The target is a metallophosphoesterase family protein from Bacillales.

Target sequence: MKRKFAISDIHGQYKPMVTLLDAVKFNPKVDQLVLIGDLIDRGPDSVEVIKFVKKLQEQNPENIFVVLGNHEIMMRQYIFGGKSHTWLLYGGLKVIEEMKTHFNGITERNEHLVWLANLPLIHSDEEFFYVHAGIDLSRDITKQHEDCTFMDIADMYTVNKDALKIAIGNRLMIHGHTTYSCVYRAGNFISCDTGASVLPEGKLSLINLTNQTYYCNNTYSTEVLTFPIHEMNIRERLNVRE

Starting minibinder: MSEEEIKKEIDEKVDQVLELIKSNPEARKKVKRRFGMTEDEVSAIVEKNKEKYKNMLLDEAQDLEPFLK

Co-folded model of the target and the binder:
Amino acid sequence: MKRKFAISDIHGQYKPMVTLLDAVKFNPKVDQLVLIGDLIDRGPDSVEVIKFVKKLQEQNPENIFVVLGNHEIMMRQYIFGGKSHTWLLYGGLKVIEEMKTHFNGITERNEHLVWLANLPLIHSDEEFFYVHAGIDLSRDITKQHEDCTFMDIADMYTVNKDALKIAIGNRLMIHGHTTYSCVYRAGNFISCDTGASVLPEGKLSLINLTNQTYYCNNTYSTEVLTFPIHEMNIRERLNVRE
Amino acid sequence: MSEEEIKKEIDEKVDQVLELIKSNPEARKKVKRRFGMTEDEVSAIVEKNKEKYKNMLLDEAQDLEPFLK
Repeated sequence: MKRKFAISDIHGQYKPMVTLLDAVKFNPKVDQLVLIGDLIDRGPDSVEVIKFVKKLQEQNPENIFVVLGNHEIMMRQYIFGGKSHTWLLYGGLKVIEEMKTHFNGITERNEHLVWLANLPLIHSDEEFFYVHAGIDLSRDITKQHEDCTFMDIADMYTVNKDALKIAIGNRLMIHGHTTYSCVYRAGNFISCDTGASVLPEGKLSLINLTNQTYYCNNTYSTEVLTFPIHEMNIRERLNVRE
Repeated sequence: MSEEEIKKEIDEKVDQVLELIKSNPEARKKVKRRFGMTEDEVSAIVEKNKEKYKNMLLDEAQDLEPFLK
């Protein structure tokens, strides 16, 4: 049986990513992996993450899929879209410094940046719908705007359920962007972002969607812990903890 | 914009978000929801260590832009 994995919001955590893939004995010839955006910024090794993922996808295009996160959108706007400085404020300075020393010349750098900038906003298979943050149900699913990578869960989780079913069928939506202390399922949503490079105790989590478990690494050791996907409801998730 | 100017703007945004969380109950509620935090956790960030939580505060600045002045 083909195993389906997801990982989101890597934020430059190259070694934790490899540690997690090794822990599950990930085999790109037979396992699927979807990377759900925000590969870059914050963490120590954004360029190494970019190089690893690009090579992995090129060698295994039928099994490795990558979608844009809001940090890739900000980078694209800065590099290709003119004089927006937003990316520099939200993590781009460190990545620019890393790019100075981690590519063999400008041609290699530009090839990776063009690859990253041209990733799709959405991927889906028969069971799952993968998007960094959410989708705008007022727009055709094939014509989503890049602003959907910034969507707040308060907006996505409160949409009309019939409209969501029309847009994505019976698929579960697999997303990152909004951080929580664990990987959880709430209604039709699975949240994958456990705070790597954003929270001081943040973790990187690799989700096995096939058996509904996840593996997490604290980003400062080689320890890998395994948990079932946490069950909660949308009301619980959206109500603020006291 | 120079690197130094960008760094100064980053520091200003972090300080603005911290002040907003201290002074605005709706902004505080939004941060707690976004990051899955308790009231005690948010209070600890505000009172003790903005540098430790700088990346989190910057991620929140985009969502709080309507409140930032």

All structures and outcomes here come from a model's predictions of the interface, and none is measured.

The first candidate, Y53M+A61V, ranks worse than the starting design. Both edits sit in binder helix 4, where Y53 rests against target P200 and A61 against target Y90. The model cannot place the edited binder reliably. Losing an aromatic ring beside proline may hurt, as may crowding Y90 with a branched valine.

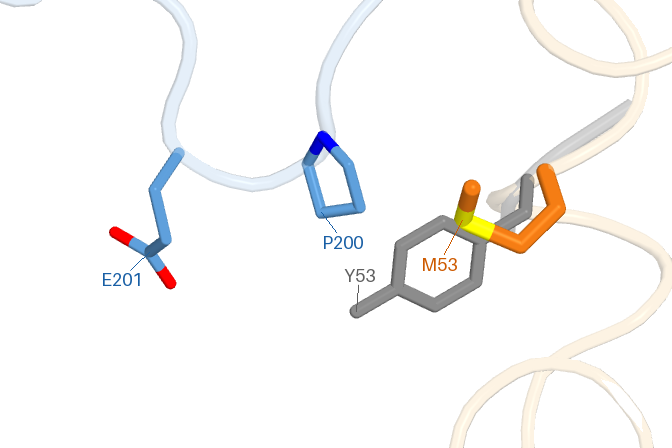
Y53M near target P200 and E201, with the old side chain gray, the new one orange and target residues blue. Only one of the repeated predictions is pictured each time, with dashes for its possible hydrogen bonds; only those that persist from model to model count as bonds in the text.

With E3K+Q62K, predicted affinity falls sharply. E3 in helix 1 lies near the like-charged target E97, so lysine looks reasonable there, while Q62 in helix 4 touches target Y90 and F150. No dependable pose emerges, but a charge forced between those rings could outweigh any relief at position 3.

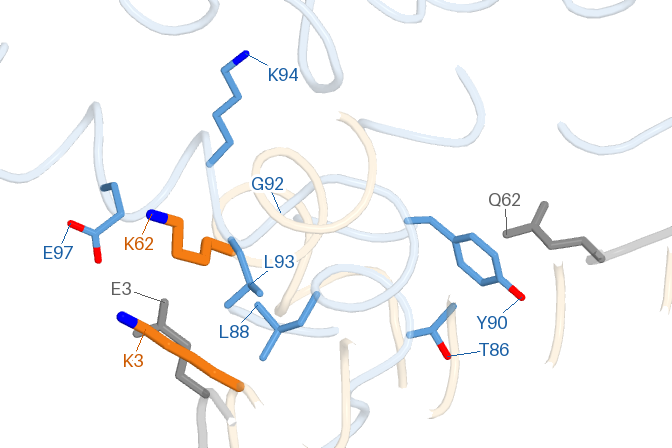
E3K+Q62K laid onto the parent's pose, with target residues including Y90 and E97.

T38F+E39K is predicted to be damaging. In the parent, loop residue T38 contacts target R241, and E39 in helix 3 shares a backbone hydrogen bond with target E242. The new arrangement is uncertain, though added bulk and positive charge may fit poorly beside R241.

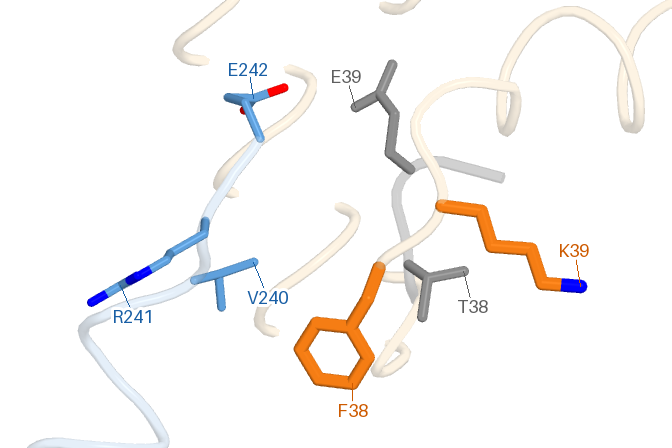
T38F+E39K beside target V240, R241 and E242.

R34P+Y53W+L58M ranks far worse. The backbone of R34 in helix 2 hydrogen-bonds to that of target T179, while Y53 and L58 meet target P200 and Y90. Proline lacks an amide hydrogen and distorts helices, making it a plausible culprit, but with three edits and no trustworthy pose the cause stays open.

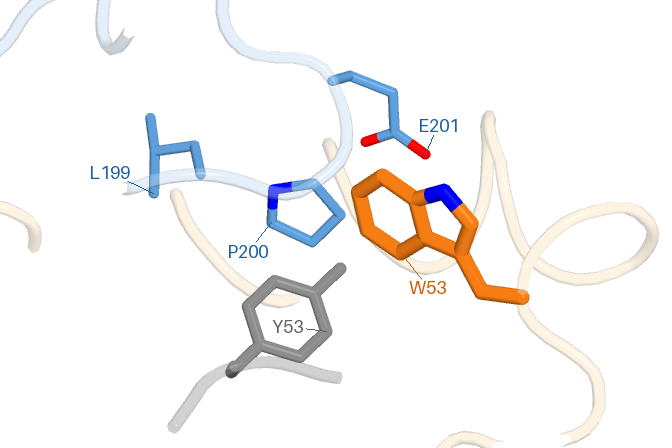
Y53W laid onto the parent's pose, near target L199, P200 and E201.

For E9Y+D63S, the predicted effect is negative. E9 in helix 1 leans on target L89, and D63 in helix 4 sits close to the acidic target D152. Serine should ease that repulsion, yet the binder is no longer placed with confidence, and neither edit can be blamed alone.

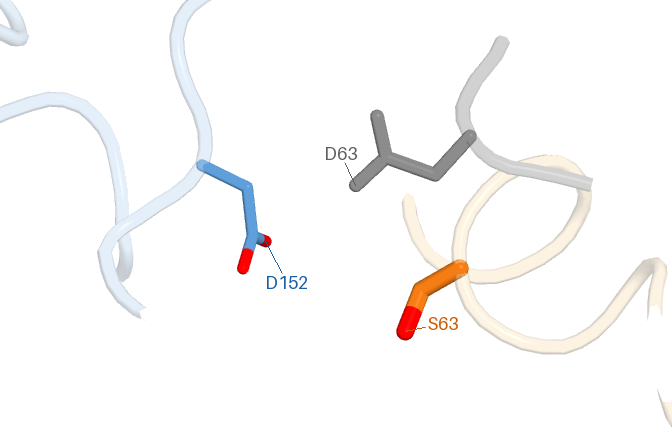
D63S next to target D152.

M37L+V46L is predicted to be tolerated, ranking about level with the parent, which stays. Loop residue M37 grazes target L199 and R241, and leucine grazes only R241. Position 46 in helix 3 has no lasting target contact either way. Binder M1 loses its contact with target H85, but the edits themselves seem too peripheral to matter much.

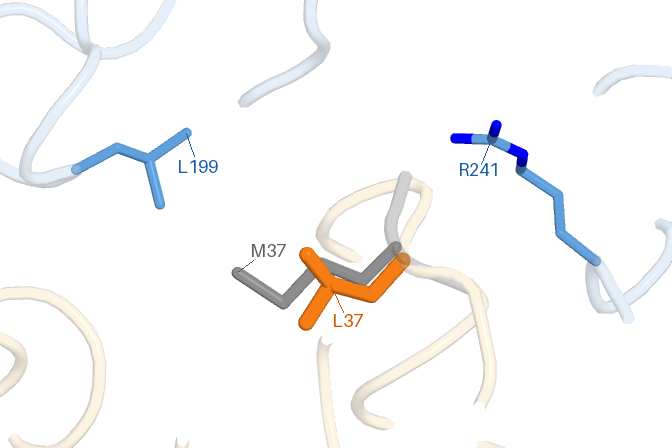
M37L near target L199 and R241.

Predicted affinity rises with E3A+P66R, which becomes the parent. Alanine removes the negative charge near target E97 and makes no stable contact. In helix 4, where P66 had no steady partner, arginine forms a salt bridge with target D147 and lies against F150. Reduced repulsion, new contacts and a more regular helix could all contribute.

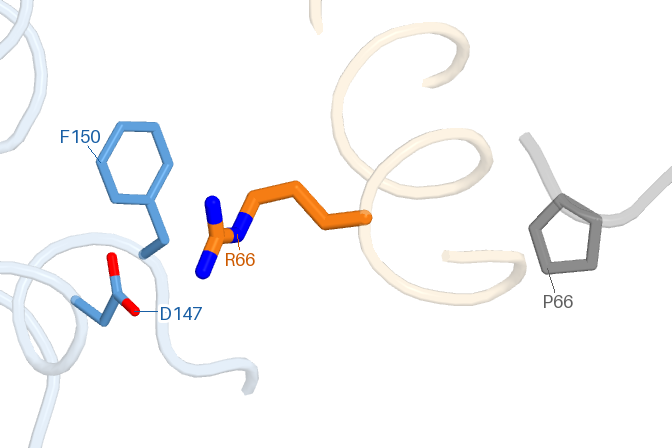
P66R with target D147 and F150, the old binder laid onto the new pose.

R33Q+R34G is predicted to be severely damaging. Both helix 2 arginines hydrogen-bond through their backbones to target R237, and R33 also touches target L238 and V240. The candidate has no reliable placement. Glycine may loosen the helix that positions those bonds, and losing two positive charges may add to the cost.

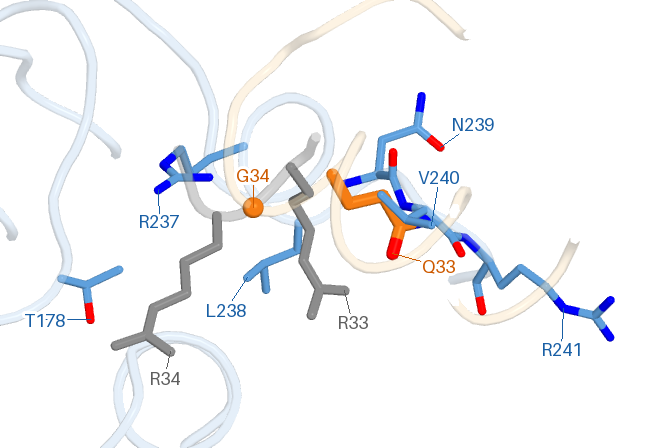
R33Q+R34G laid onto the parent's pose, with target residues including R237, L238 and V240.

E9D+F35M+R66K ranks much worse. In the parent, E9 meets target L89, F35 in helix 2 meets T179, and R66 engages D147 and F150. Each edit preserves charge or hydrophobicity, yet the model finds no convincing complex, suggesting that reach or shape matters at one or more of these sites.

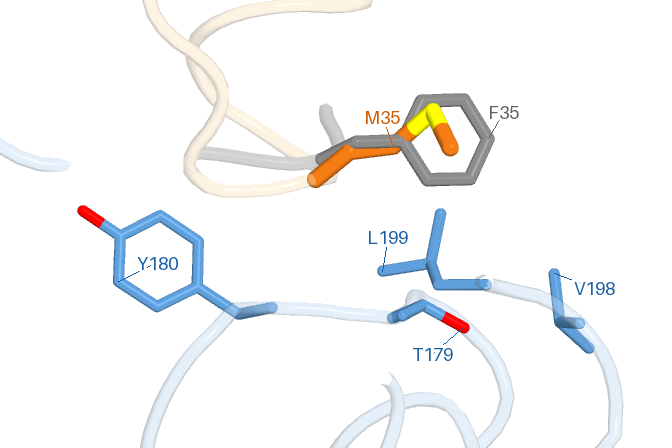
F35M laid onto the parent's pose, near target T179, Y180, V198 and L199.

The predicted effect of I6V+K48G is strongly positive, and both edits are carried forward. In helix 1, valine keeps isoleucine's contacts with target L88 and L93 and adds L89. Loop position 48 has no steady target contact before or after. Binder G36 and E39 regain backbone hydrogen bonds to target R241 and E242, while Y53 loses target L199. A smaller side chain might seat helix 1 better, or glycine might relax the turn before helix 4.

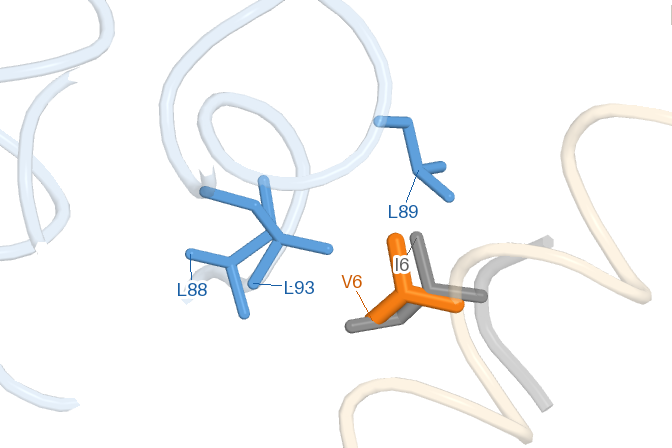
I6V among target L88, L89 and L93.

K32M+M56L+L58T sends predicted affinity steeply down. In helix 2, methionine keeps K32's contact with target V240 but loses its hydrogen bond to the R241 backbone. In helix 4, L56 still touches target L199 but lacks M56's backbone bond to V198, and T58 only brushes R42 and Y90, where leucine lay against Y90. Binder R34 also loses a salt bridge to target D152, and E39 its bond to E242. These losses probably add up.

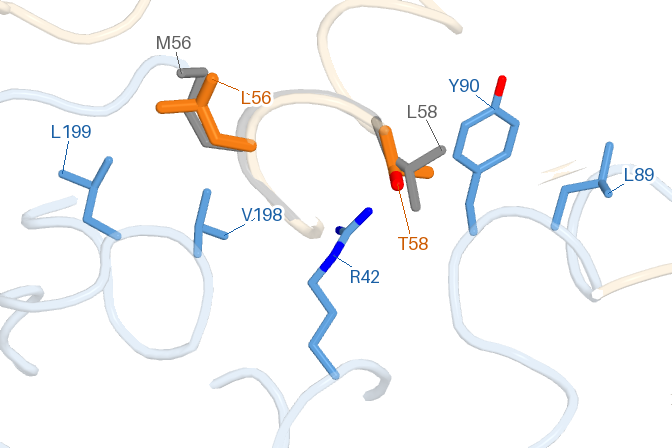
M56L+L58T with target R42, L89, Y90, V198 and L199.

M56L+E60A+D63Y ranks better and becomes the parent. Y63 replaces a like-charge pairing with a hydrogen bond and close contact to target D152, a plausible source of the gain. L56 lies against target V198 and L199, and position 60, also in helix 4, still has no lasting partner. Binder R33 takes over the D152 salt bridge from R34, which now hydrogen-bonds to target H177, and binder K13 reaches Y90. Since M56L also appears in the previous candidate, it is unlikely to explain that fall by itself.

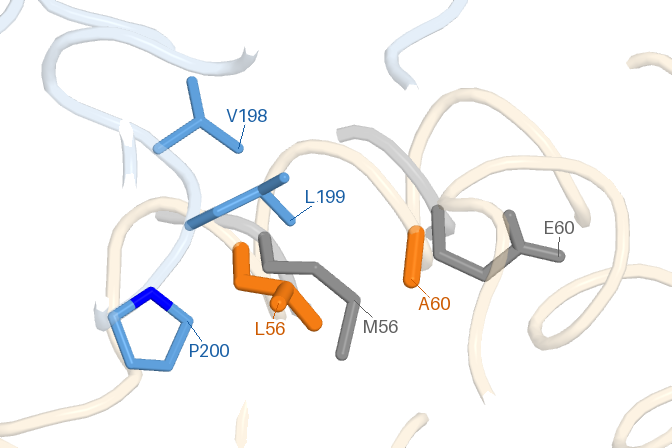
M56L+E60A near target V198, L199 and P200.

Under F35Y+G36K, predicted affinity falls. F35 rests on target L199, whereas tyrosine only skims T179. The loop lysine adds contacts with target Y180, R237 and R241 and hydrogen bonds to the E236 and N239 backbones. However, binder R33 loses its bridge to D152, R34 its bond to H177 and V6 its contact with L89. The added contacts apparently do not repay those displaced.

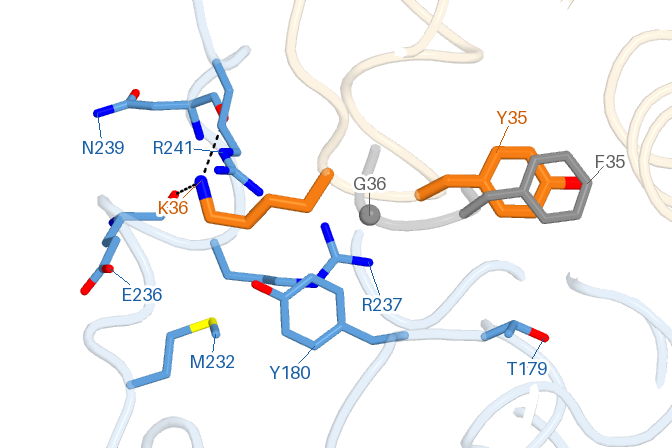
F35Y+G36K with target residues including T179, Y180, R237 and R241.

F35L+L56F+D59Q ranks far worse. L35 moves to target T179 and S181, and F56 keeps V198 and L199 while gaining a backbone bond. In helix 4, Q59 trades aspartate's salt bridge with target R42 for hydrogen bonds to R42 and T179. The whole binder shifts, and its R33 lets go of D152 and L238. Either the lost charge pair or the reshaped hydrophobic surface could be responsible.

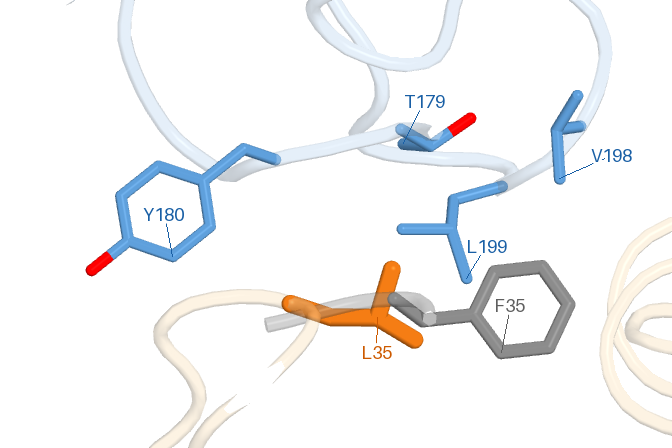
F35L beside target T179, Y180, V198 and L199.

The predicted effect of N55I+Q62A+F67L, all in helix 4, is negative. Isoleucine stays against target R42 and adds V198, but cannot supply asparagine's hydrogen bond to the S197 backbone. A62 still meets target Y90. L67 hardly reaches target D152, where phenylalanine covered both M151 and D152. Binder K13 and R34 also lose Y90 and H177, so the cost may be spread across several sites.

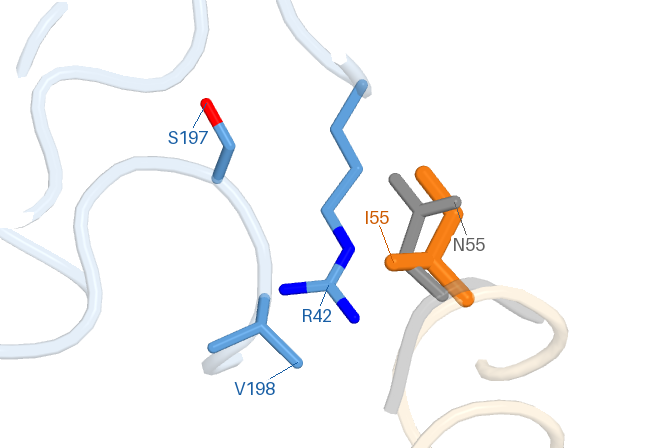
N55I with target R42, S197 and V198.

V6M+D59W+Q62Y is predicted to be highly damaging. Each larger side chain touches more of the target: M6 adds H85, W59 adds H71, M74 and Y90, and Y62 adds T86 and F150. But the salt bridge to target R42 disappears, as does binder F35's contact with L199. As with D59Q, removing the acid accompanies a large fall, which suggests that extra packing cannot replace this charge pair.

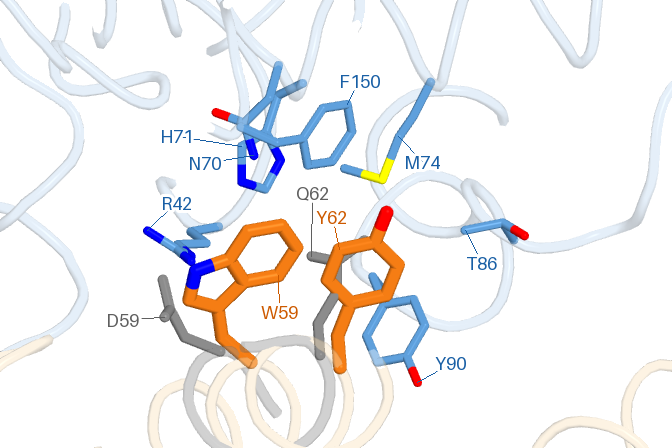
D59W+Q62Y with target residues including R42, H71, M74, Y90 and F150.

M1F+K7M+I10F ranks much worse. At the binder's N-terminus, phenylalanine keeps the contact with target H85, and position 7 in helix 1 still only grazes target L93. F10 makes scant contact with target L89, where isoleucine sat against it, so the ring may fit poorly. Farther away, binder R33 loses its bridge to D152, and R34 moves from the H177 side chain to its backbone. The local contacts do not fully explain so large a fall.

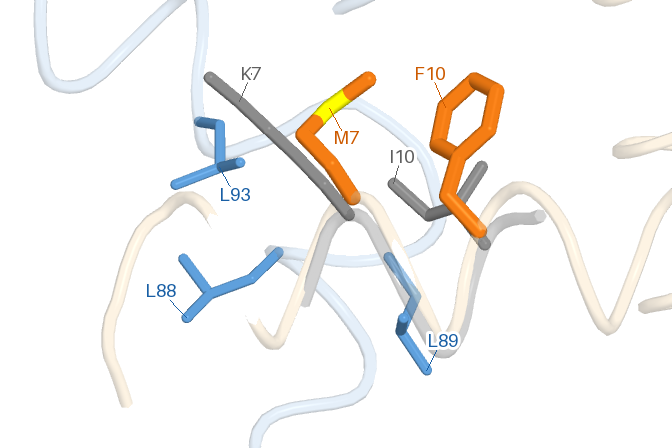
K7M+I10F near target L88, L89 and L93.

The best design carries E3A+I6V+K48G+M56L+E60A+D63Y+P66R. It ranks far better than the start, and its interface is predicted with confidence.

Final sequence: MSAEEVKKEIDEKVDQVLELIKSNPEARKKVKRRFGMTEDEVSAIVEGNKEKYKNLLLDAAQYLERFLK

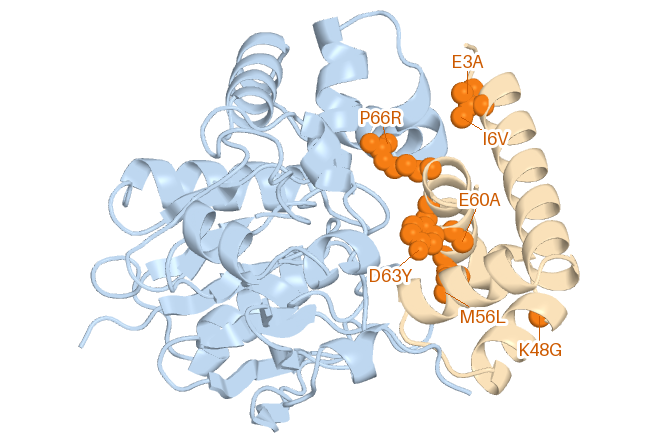
The final complex, with the target pale blue, the binder pale orange and side chains that differ from the start as orange spheres.

The predictions favor compact aliphatic side chains at binder positions 6 and 10, facing the target's leucine patch of L88, L89 and L93. In helix 2 they favor basic K32, R33 and R34, which reach target R241, D152 and H177, followed by F35 against L199 and glycine at 36. Glycine also appears to suit loop position 48, although it makes no steady contact.

Along helix 4, the favored pattern is a hydrogen-bonding N55 for target S197, hydrophobic Y53 and L56 for the V198 to P200 loop, L58 and Q62 for Y90, and acidic D59 for R42. Binder Y63, R66 and F67 cover target F150 to D152, though R66's salt bridge to D147 does not persist in the final model.

Because every candidate combines edits, these preferences for single positions are inferences. On that footing, the predictions argue against acids facing target E97 or D152, proline or glycine at binder position 34, removing the charge at 59, and bulky replacements that gain contacts at the expense of existing salt bridges and hydrogen bonds.